The target was an antibiotic biosynthesis monooxygenase from a Caldilineaceae bacterium.

Target sequence, possibly a single domain: MIIIGGDMKIKVEHRADAIAAFVAMQQASQAEEGCITYVFSADLEAEDTIHLFEIWEDTETLAAHGQTAHMAAFREKMANYRISANIGRYSAEPAS

Starting nanobody, numbered sequentially along the chain: QVQLVESGGGLVQPGGSLRLSCAASGFTGSFNAMGWYRQAPGKQRELVARFKTGGIIFYADSVKGRFTISGDNAKNTVYLQMNSLKPEDTAVYYCNAIELEFFPGLRIYLYWGQGTQVTVSS

Predicted starting complex, target first:
Amino acid sequence: MIIIGGDMKIKVEHRADAIAAFVAMQQASQAEEGCITYVFSADLEAEDTIHLFEIWEDTETLAAHGQTAHMAAFREKMANYRISANIGRYSAEPAS
Amino acid sequence: QVQLVESGGGLVQPGGSLRLSCAASGFTGSFNAMGWYRQAPGKQRELVARFKTGGIIFYADSVKGRFTISGDNAKNTVYLQMNSLKPEDTAVYYCNAIELEFFPGLRIYLYWGQGTQVTVSS
Repeated sequence: MIIIGGDMKIKVEHRADAIAAFVAMQQASQAEEGCITYVFSADLEAEDTIHLFEIWEDTETLAAHGQTAHMAAFREKMANYRISANIGRYSAEPAS
Repeated sequence: QVQLVESGGGLVQPGGSLRLSCAASGFTGSFNAMGWYRQAPGKQRELVARFKTGGIIFYADSVKGRFTISGDNAKNTVYLQMNSLKPEDTAVYYCNAIELEFFPGLRIYLYWGQGTQVTVSS
């Protein structure tokens, strides 16, 4: 399994539009074959910070996620809203 | 111990229908996802359908419009209604469940049934 975790800083003046883009990306990604979990969350204290948590079945399904039309649309929108990102990728074994 | 128990497999003619059931025992929480994989002779195991929390559903392209997955989260049970069956649907069907535990830290548990044979033959 592959875990993706981290955060993004967004332009606060575009926060409402950025949230709409995050929600659309989240909903589309959750319907993908290898998506186990996909969630964006607002930071409780930092208005400009959105957290990201993903679990993917394998490297092949994560790679397919990177090639989707909704990923391409998301990248285009985030070019206008995102200041920075700090995202990690980890291999994980199931506990059982 | 968590156990997944499948039922409903069998032999059926092309165009026929079967309903698979999978129930969890020894588990008191809710699964993040339950679903069905299949493995035909000489092929890799493939995801057929998945039912996730929030009512999110996935179908493989090969079964869309013919198969319907449904769940009962209160009973930790998943069903697969298989209609318009084809010889290509012949496989061992495995129930799968995914448990996420977030507190005190993230743990991911995978559970598998022993499989049920589905044979579609004229």

All structures and binding outcomes here were predicted by a computer model, and none was measured.

The first mutant changed lysine 52 to glutamate in CDR2 and was a poorer predicted binder. Lys52 had hydrogen-bonded to the backbone of the target's Gln30 and Cys35, whereas the mutant could not be placed reliably. Glutamate cannot donate such bonds, and its charge may have been unwelcome near the target's Glu32 and Glu33.

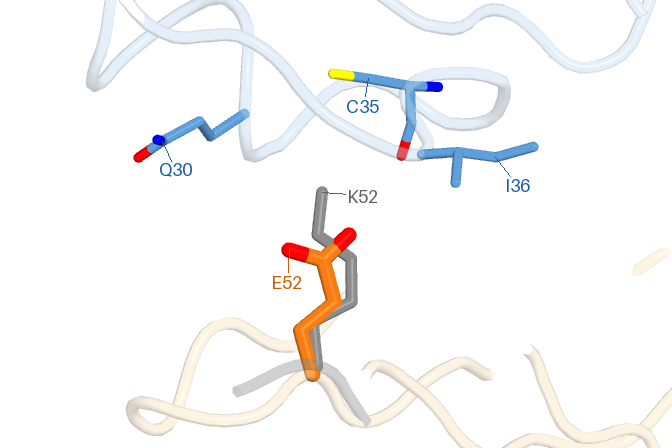
Lysine 52 to glutamate, overlaid on the parent's pose near Gln30, Cys35 and Ile36, with the old side chain gray, the new one orange and target residues blue. Here and below, any dashes link polar atoms that lie close in one sampled model; the text goes by what most predictions agree on, which may be fewer bonds.

Changing tyrosine 109 to lysine in CDR3 made the nanobody less likely to bind, by the model. The ring had rested against the target's Ala95 and Ser96, a surface that a flexible, charged chain probably covered less well. No dependable pose emerged.

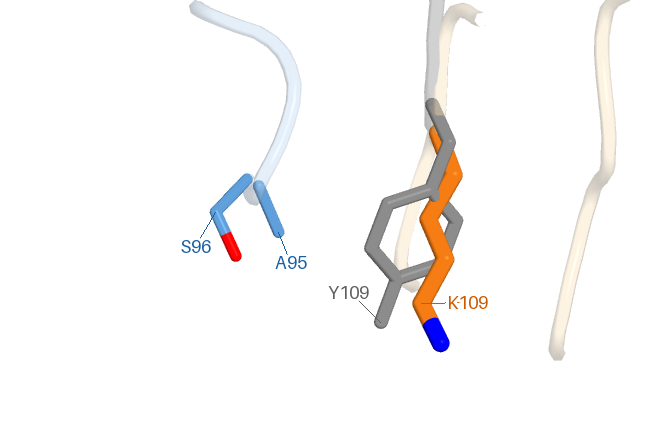
Tyrosine 109 to lysine, with target Ala95 and Ser96.

Isoleucine 56 to leucine, in CDR2, gave a poorer predicted binder. Ile56 had packed against the target's Gln30, and the mutant's placement was uncertain. The contacts did not explain why so modest a change mattered.

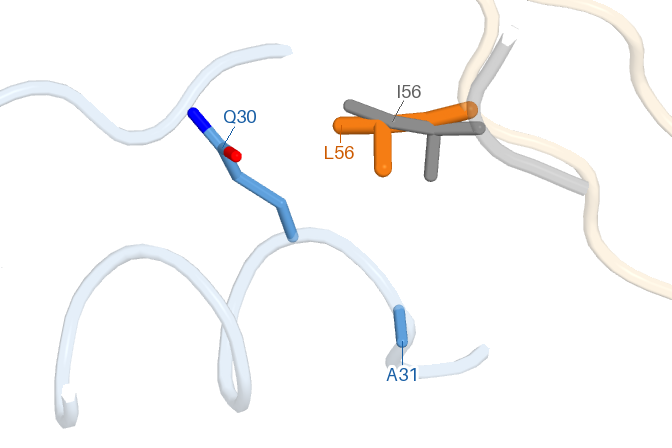
Isoleucine 56 to leucine, with target Gln30 and Ala31.

With isoleucine 108 changed to methionine in CDR3, the model judged binding less likely. Ile108 had packed against the target's Met1 and Ile55 and formed a backbone-to-backbone hydrogen bond with Ala95. The mutant had no reliable pose, suggesting that the shape of this side chain mattered as well as its hydrophobicity.

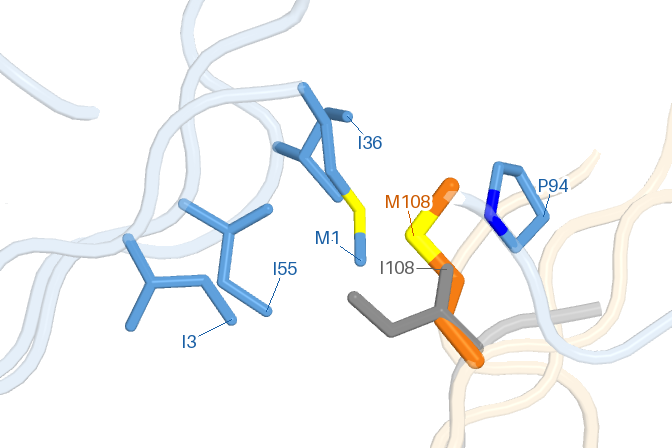
Isoleucine 108 to methionine, with target Met1, Ile3, Ile36, Ile55 and Pro94.

A CDR3 double mutant, leucine 106 to alanine and arginine 107 to tyrosine, was a poorer predicted binder. Leu106 had lain against the target's Phe53, while Arg107 only grazed Ala95. Shortening the leucine may have cost hydrophobic packing, but the complex was too uncertain to tell.

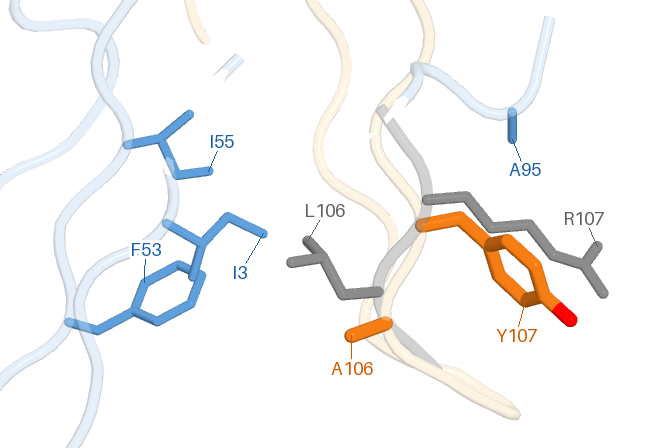
Leucine 106 to alanine and arginine 107 to tyrosine, with target Ile3, Phe53, Ile55 and Ala95.

Pairing arginine 50 to lysine in CDR2 with leucine 100 to tryptophan in CDR3 made predicted binding less likely. Arg50 had formed a salt bridge with the target's Glu57 and a hydrogen bond to the Glu33 backbone, and Leu100 had packed against target Ile55. The model found no convincing pose. Lysine may have failed to span both partners, or tryptophan may have been too bulky.

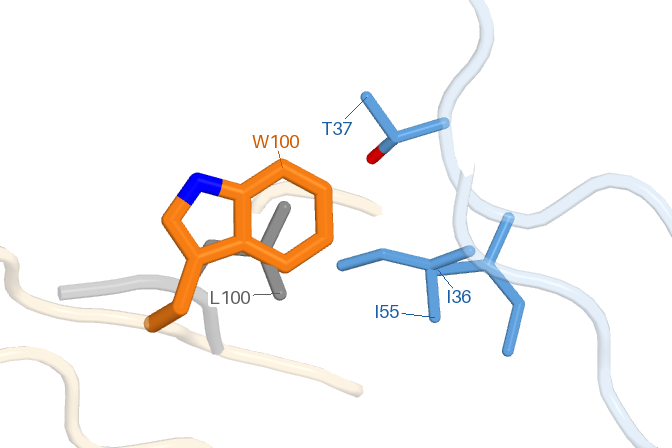
Leucine 100 to tryptophan, overlaid on the parent's pose near target Ile36, Thr37 and Ile55.

Asparagine 32 to tyrosine in CDR1, together with leucine 110 to lysine in CDR3, produced a poorer predicted binder. Asn32 had only brushed the target's Ile36 and Thr37. Leu110 had packed against target Met1 and Pro94, with its backbone bonded to Ser96. Without a trustworthy pose, neither mutation could be singled out.

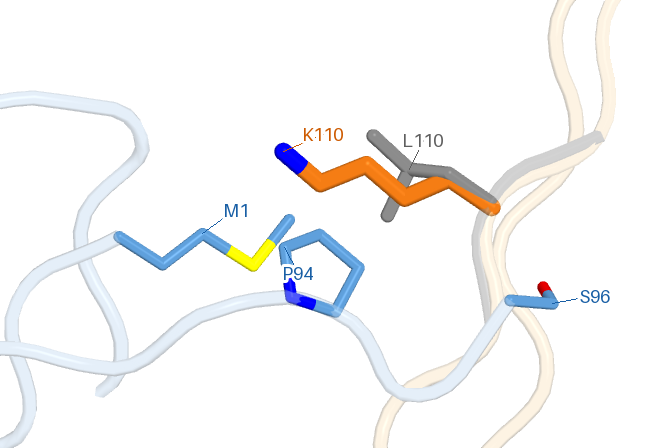
Leucine 110 to lysine, overlaid on the parent's pose near target Met1, Pro94 and Ser96.

The mutant with glutamate 99 changed to tyrosine in CDR3 was more likely to bind, by the model, and became the parent sequence. Neither residue touched the target consistently, so the contacts gave no explanation. Removing a negative charge near an acidic target, or steadying the loop, could have helped.

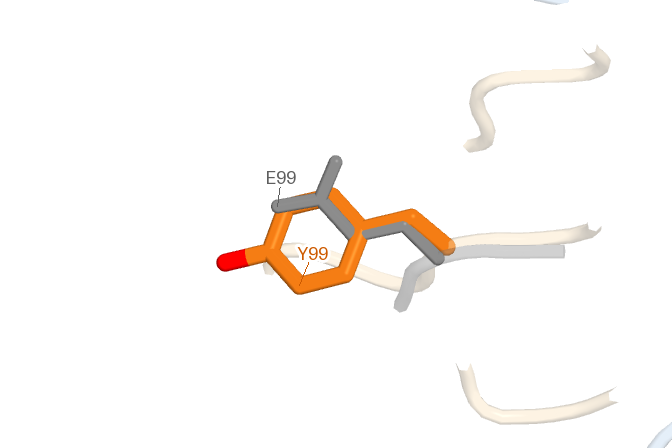
Glutamate 99 to tyrosine, with no target residue close enough to be drawn.

Asparagine 32 to glutamine, lysine 52 to leucine and isoleucine 56 to alanine together gave a better predicted binder, and all were kept in the parent sequence. Where Asn32 had made no stable contact, the longer Gln32 packed against the target's Ile36 and hydrogen-bonded to its backbone. Leu52 traded the lysine's hydrogen bonds for packing on target Gln30 and Ile36, and Ala56 still touched Gln30. The nanobody's Arg50 also gained packing on Ile36, and its Phe58 on target Glu32. Fuller burial of Ile36 plausibly helped, though no mutation was tested alone.

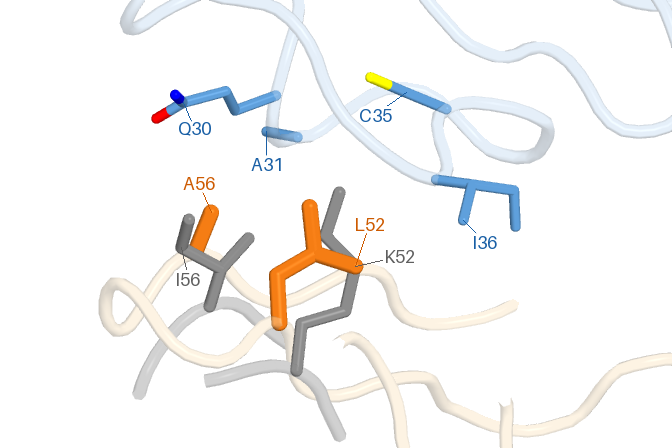
Lysine 52 to leucine and isoleucine 56 to alanine, with target Gln30, Ala31, Cys35 and Ile36.

Leucine 52 to isoleucine, combined with phenylalanine 102 to leucine in CDR3, left a far poorer predicted binder. Ile52 kept the contacts with the target's Gln30 and Ile36 and added Cys35, and nanobody Ala56 reached Ala31. However, Leu102 lost the phenylalanine's packing on target Phe53, and nanobody Arg50 came off Ile36. The missing ring-to-ring contact was a plausible cause.

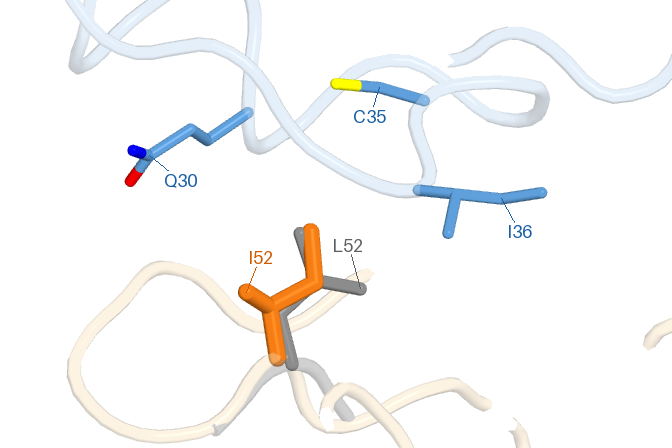
Leucine 52 to isoleucine, with target Gln30, Cys35 and Ile36.

After leucine 100 was changed to methionine, the model rated binding less likely. Met100 kept the packing on the target's Ile55 and also reached Phe53, so lost contact was not the explanation. Methionine's greater flexibility may have offset its reach.

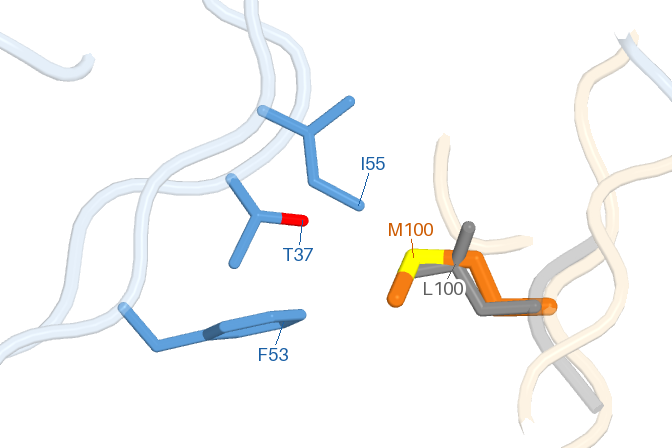
Leucine 100 to methionine, with target Thr37, Phe53 and Ile55.

Tyrosine 109 to lysine, this time in the updated parent sequence, yielded a much poorer predicted binder. Lys109 only skimmed the target's Ala95 and Ser96, where the ring had packed. Nanobody Leu110 lost its backbone hydrogen bond to Ser96, although Ile108 gained contact with Pro94. The target's C-terminal end appeared to prefer a broad, flat side chain.

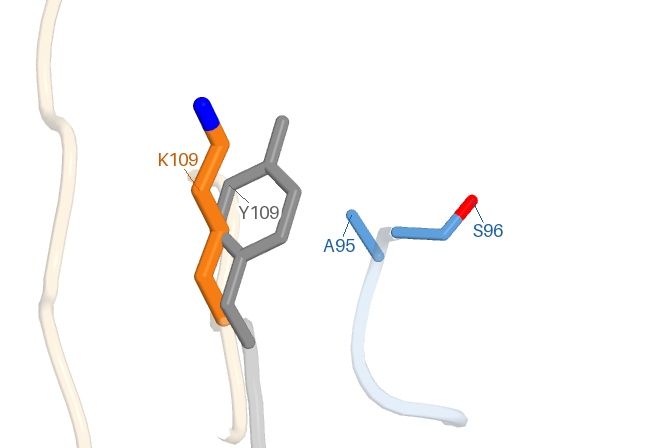
Tyrosine 109 to lysine, with target Ala95 and Ser96.

A mutant carrying phenylalanine 58 to histidine in CDR2 and isoleucine 108 to proline was far less likely to bind, by the model. Phe58 had covered the target's Ala31, Glu32 and Glu33, and Ile108 had joined side-chain packing to a backbone bond with Ala95. No credible pose remained. Histidine is smaller and more polar, and proline lacks a backbone NH, so either could have been responsible.

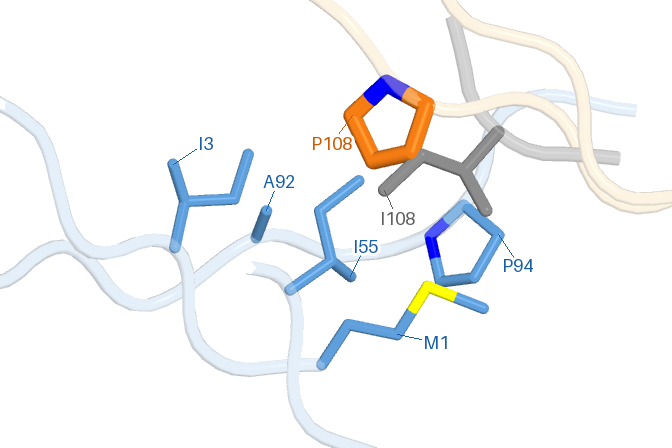
Isoleucine 108 to proline, with target Met1, Ile3, Ile55, Ala92 and Pro94.

Arginine 107 to lysine with leucine 110 to arginine left predicted binding about the same, and the parent sequence stood. Lys107 made lighter contact with the target's Ala95. Arg110 exchanged Pro94 packing and the Ser96 backbone bond for a salt bridge with target Glu57. The nanobody's framework Tyr37 lost its hydrogen bond to that glutamate, while Arg50 gained one to the target's Cys35 backbone. Gains and losses seemed to cancel.

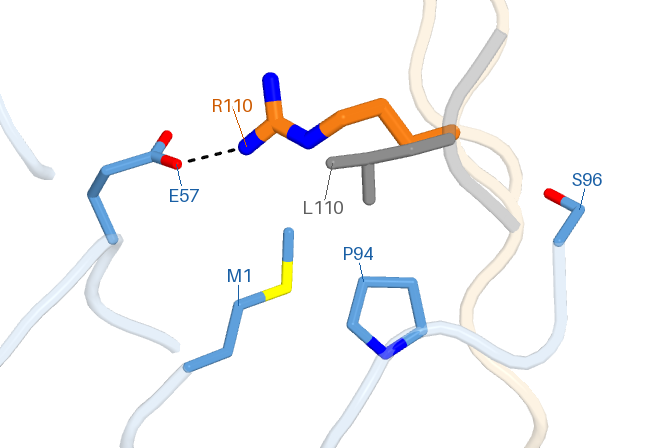
Leucine 110 to arginine, with target Met1, Glu57, Pro94 and Ser96.

The combination of isoleucine 57 to tyrosine in CDR2, leucine 100 to phenylalanine and isoleucine 108 to arginine was a far poorer predicted binder. Ile57 had scarcely met the target's Ala31, but Leu100 and Ile108 had both packed against target Ile55. Added bulk and charge probably suited that hydrophobic patch badly, although the mutant could not be positioned with confidence.

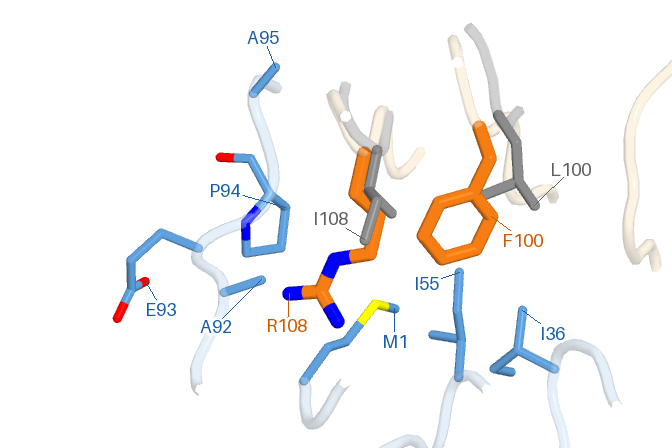
Isoleucine 108 to arginine and leucine 100 to phenylalanine, overlaid on the parent's pose near target Met1, Ile36, Ile55 and Ala92 through Ala95.

Phenylalanine 58 to methionine, isoleucine 108 to leucine and leucine 110 to glutamine made binding much less likely in the model. Met58 retained only Glu33 of the ring's target partners. Leu108 kept the isoleucine's contacts and added Pro94, while Gln110 stayed on Pro94 but lost the Ser96 bond. Nanobody Ile98 and Leu100 gained packing on Met1 and Phe53, respectively, but its Gln32 left Ile36 and its Phe102 left Phe53. These distant losses suggested a shifted interface.

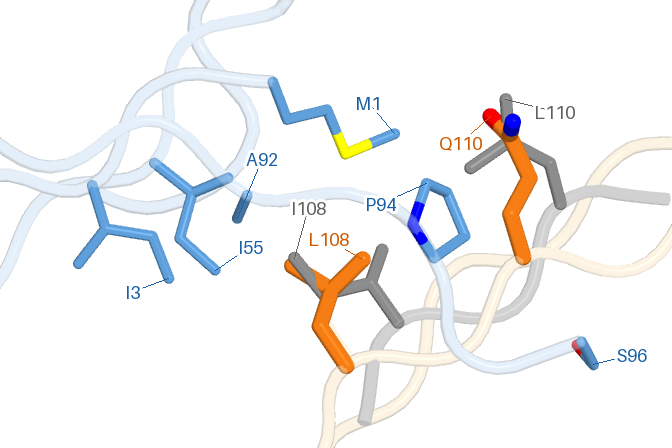
Isoleucine 108 to leucine and leucine 110 to glutamine, with target Met1, Ile3, Ile55, Ala92, Pro94 and Ser96.

Changing isoleucine 57 to leucine and phenylalanine 58 to leucine gave a much poorer predicted binder. Its pose was unresolved. Since Ile57 had been marginal, the likelier cause was removal of the ring lying across the target's Ala31, Glu32 and Glu33.

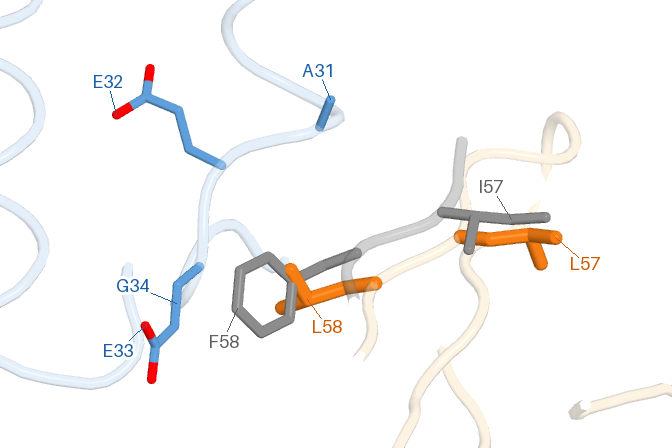
Phenylalanine 58 to leucine and isoleucine 57 to leucine, with target Ala31 through Gly34.

With isoleucine 98 to tyrosine and tyrosine 109 to tryptophan, both in CDR3, the nanobody was a better predicted binder and became the parent sequence. Tyr98 kept the packing on the target's Ile36, extended to Met1 and hydrogen-bonded to Glu57, apparently using both its ring and its hydroxyl. Trp109 preserved aromatic packing on target Ala95 and Ser96. Nanobody Gln32 gained contact with target Thr37, and Ile108 with Ile3, though Leu110 lost its Ser96 bond. The mutations' separate contributions were unknown.

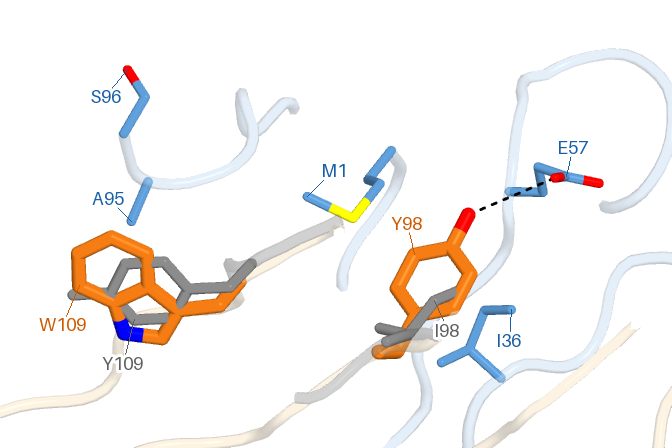
Isoleucine 98 to tyrosine and tyrosine 109 to tryptophan, with target Met1, Ile36, Glu57, Ala95 and Ser96.

Alanine 56 to methionine plus tyrosine 98 to valine was far less likely to bind, by the model. Met56 added the target's Gln27 to the existing Gln30 contact. Val98 still touched target Ile36 but reached neither Met1 nor Glu57, a loss that probably outweighed the gain.

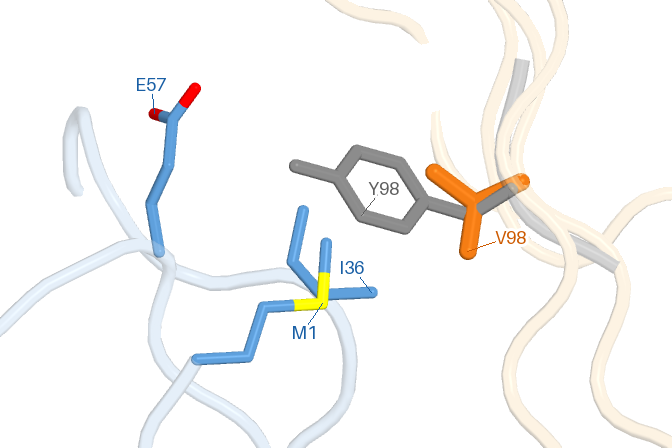
Tyrosine 98 to valine, with target Met1, Ile36 and Glu57.

The best design carried Gln32, Leu52, Ala56, Tyr98, Tyr99 and Trp109. It was a far better predicted binder than the starting nanobody, with a confidently modelled interface.

Final sequence: QVQLVESGGGLVQPGGSLRLSCAASGFTGSFQAMGWYRQAPGKQRELVARFLTGGAIFYADSVKGRFTISGDNAKNTVYLQMNSLKPEDTAVYYCNAYYLEFFPGLRIWLYWGQGTQVTVSS

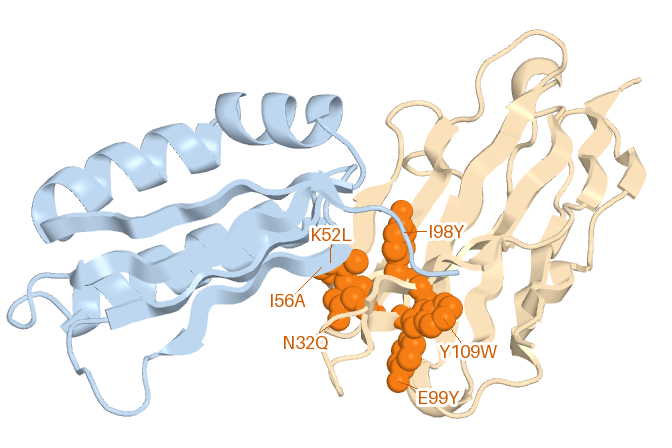
The final complex, with the target pale blue, the nanobody pale orange and side chains that differ from the start as orange spheres.

Overall, the predictions favored close-fitting hydrophobic CDR3 residues on the target's strands: Leu100 and Ile108 against Ile55, and Phe102 and Leu106 against Phe53, with the Ile108 backbone bonded to target Ala95. They favored nanobody Gln32, Leu52 and Tyr98 around the target's Ile36, alongside a small Ala56 at Gln30. Target Glu57 was met by polar partners, namely nanobody Arg50, Tyr37 and Tyr98. Aromatic rings were preferred at nanobody position 58, over the target's Ala31 to Glu33, and at 109, over Ala95 and Ser96. Tyrosine also did better than glutamate at 99, despite lacking steady contact.

The model disfavored glutamate at nanobody position 52, leucine at 56, lysine at 109 and methionine at 100 or 108. Every mutant that replaced Arg50, Phe58, Leu100, Phe102, Leu106, Ile108 or Tyr98 was a poorer predicted binder, although most carried other mutations too.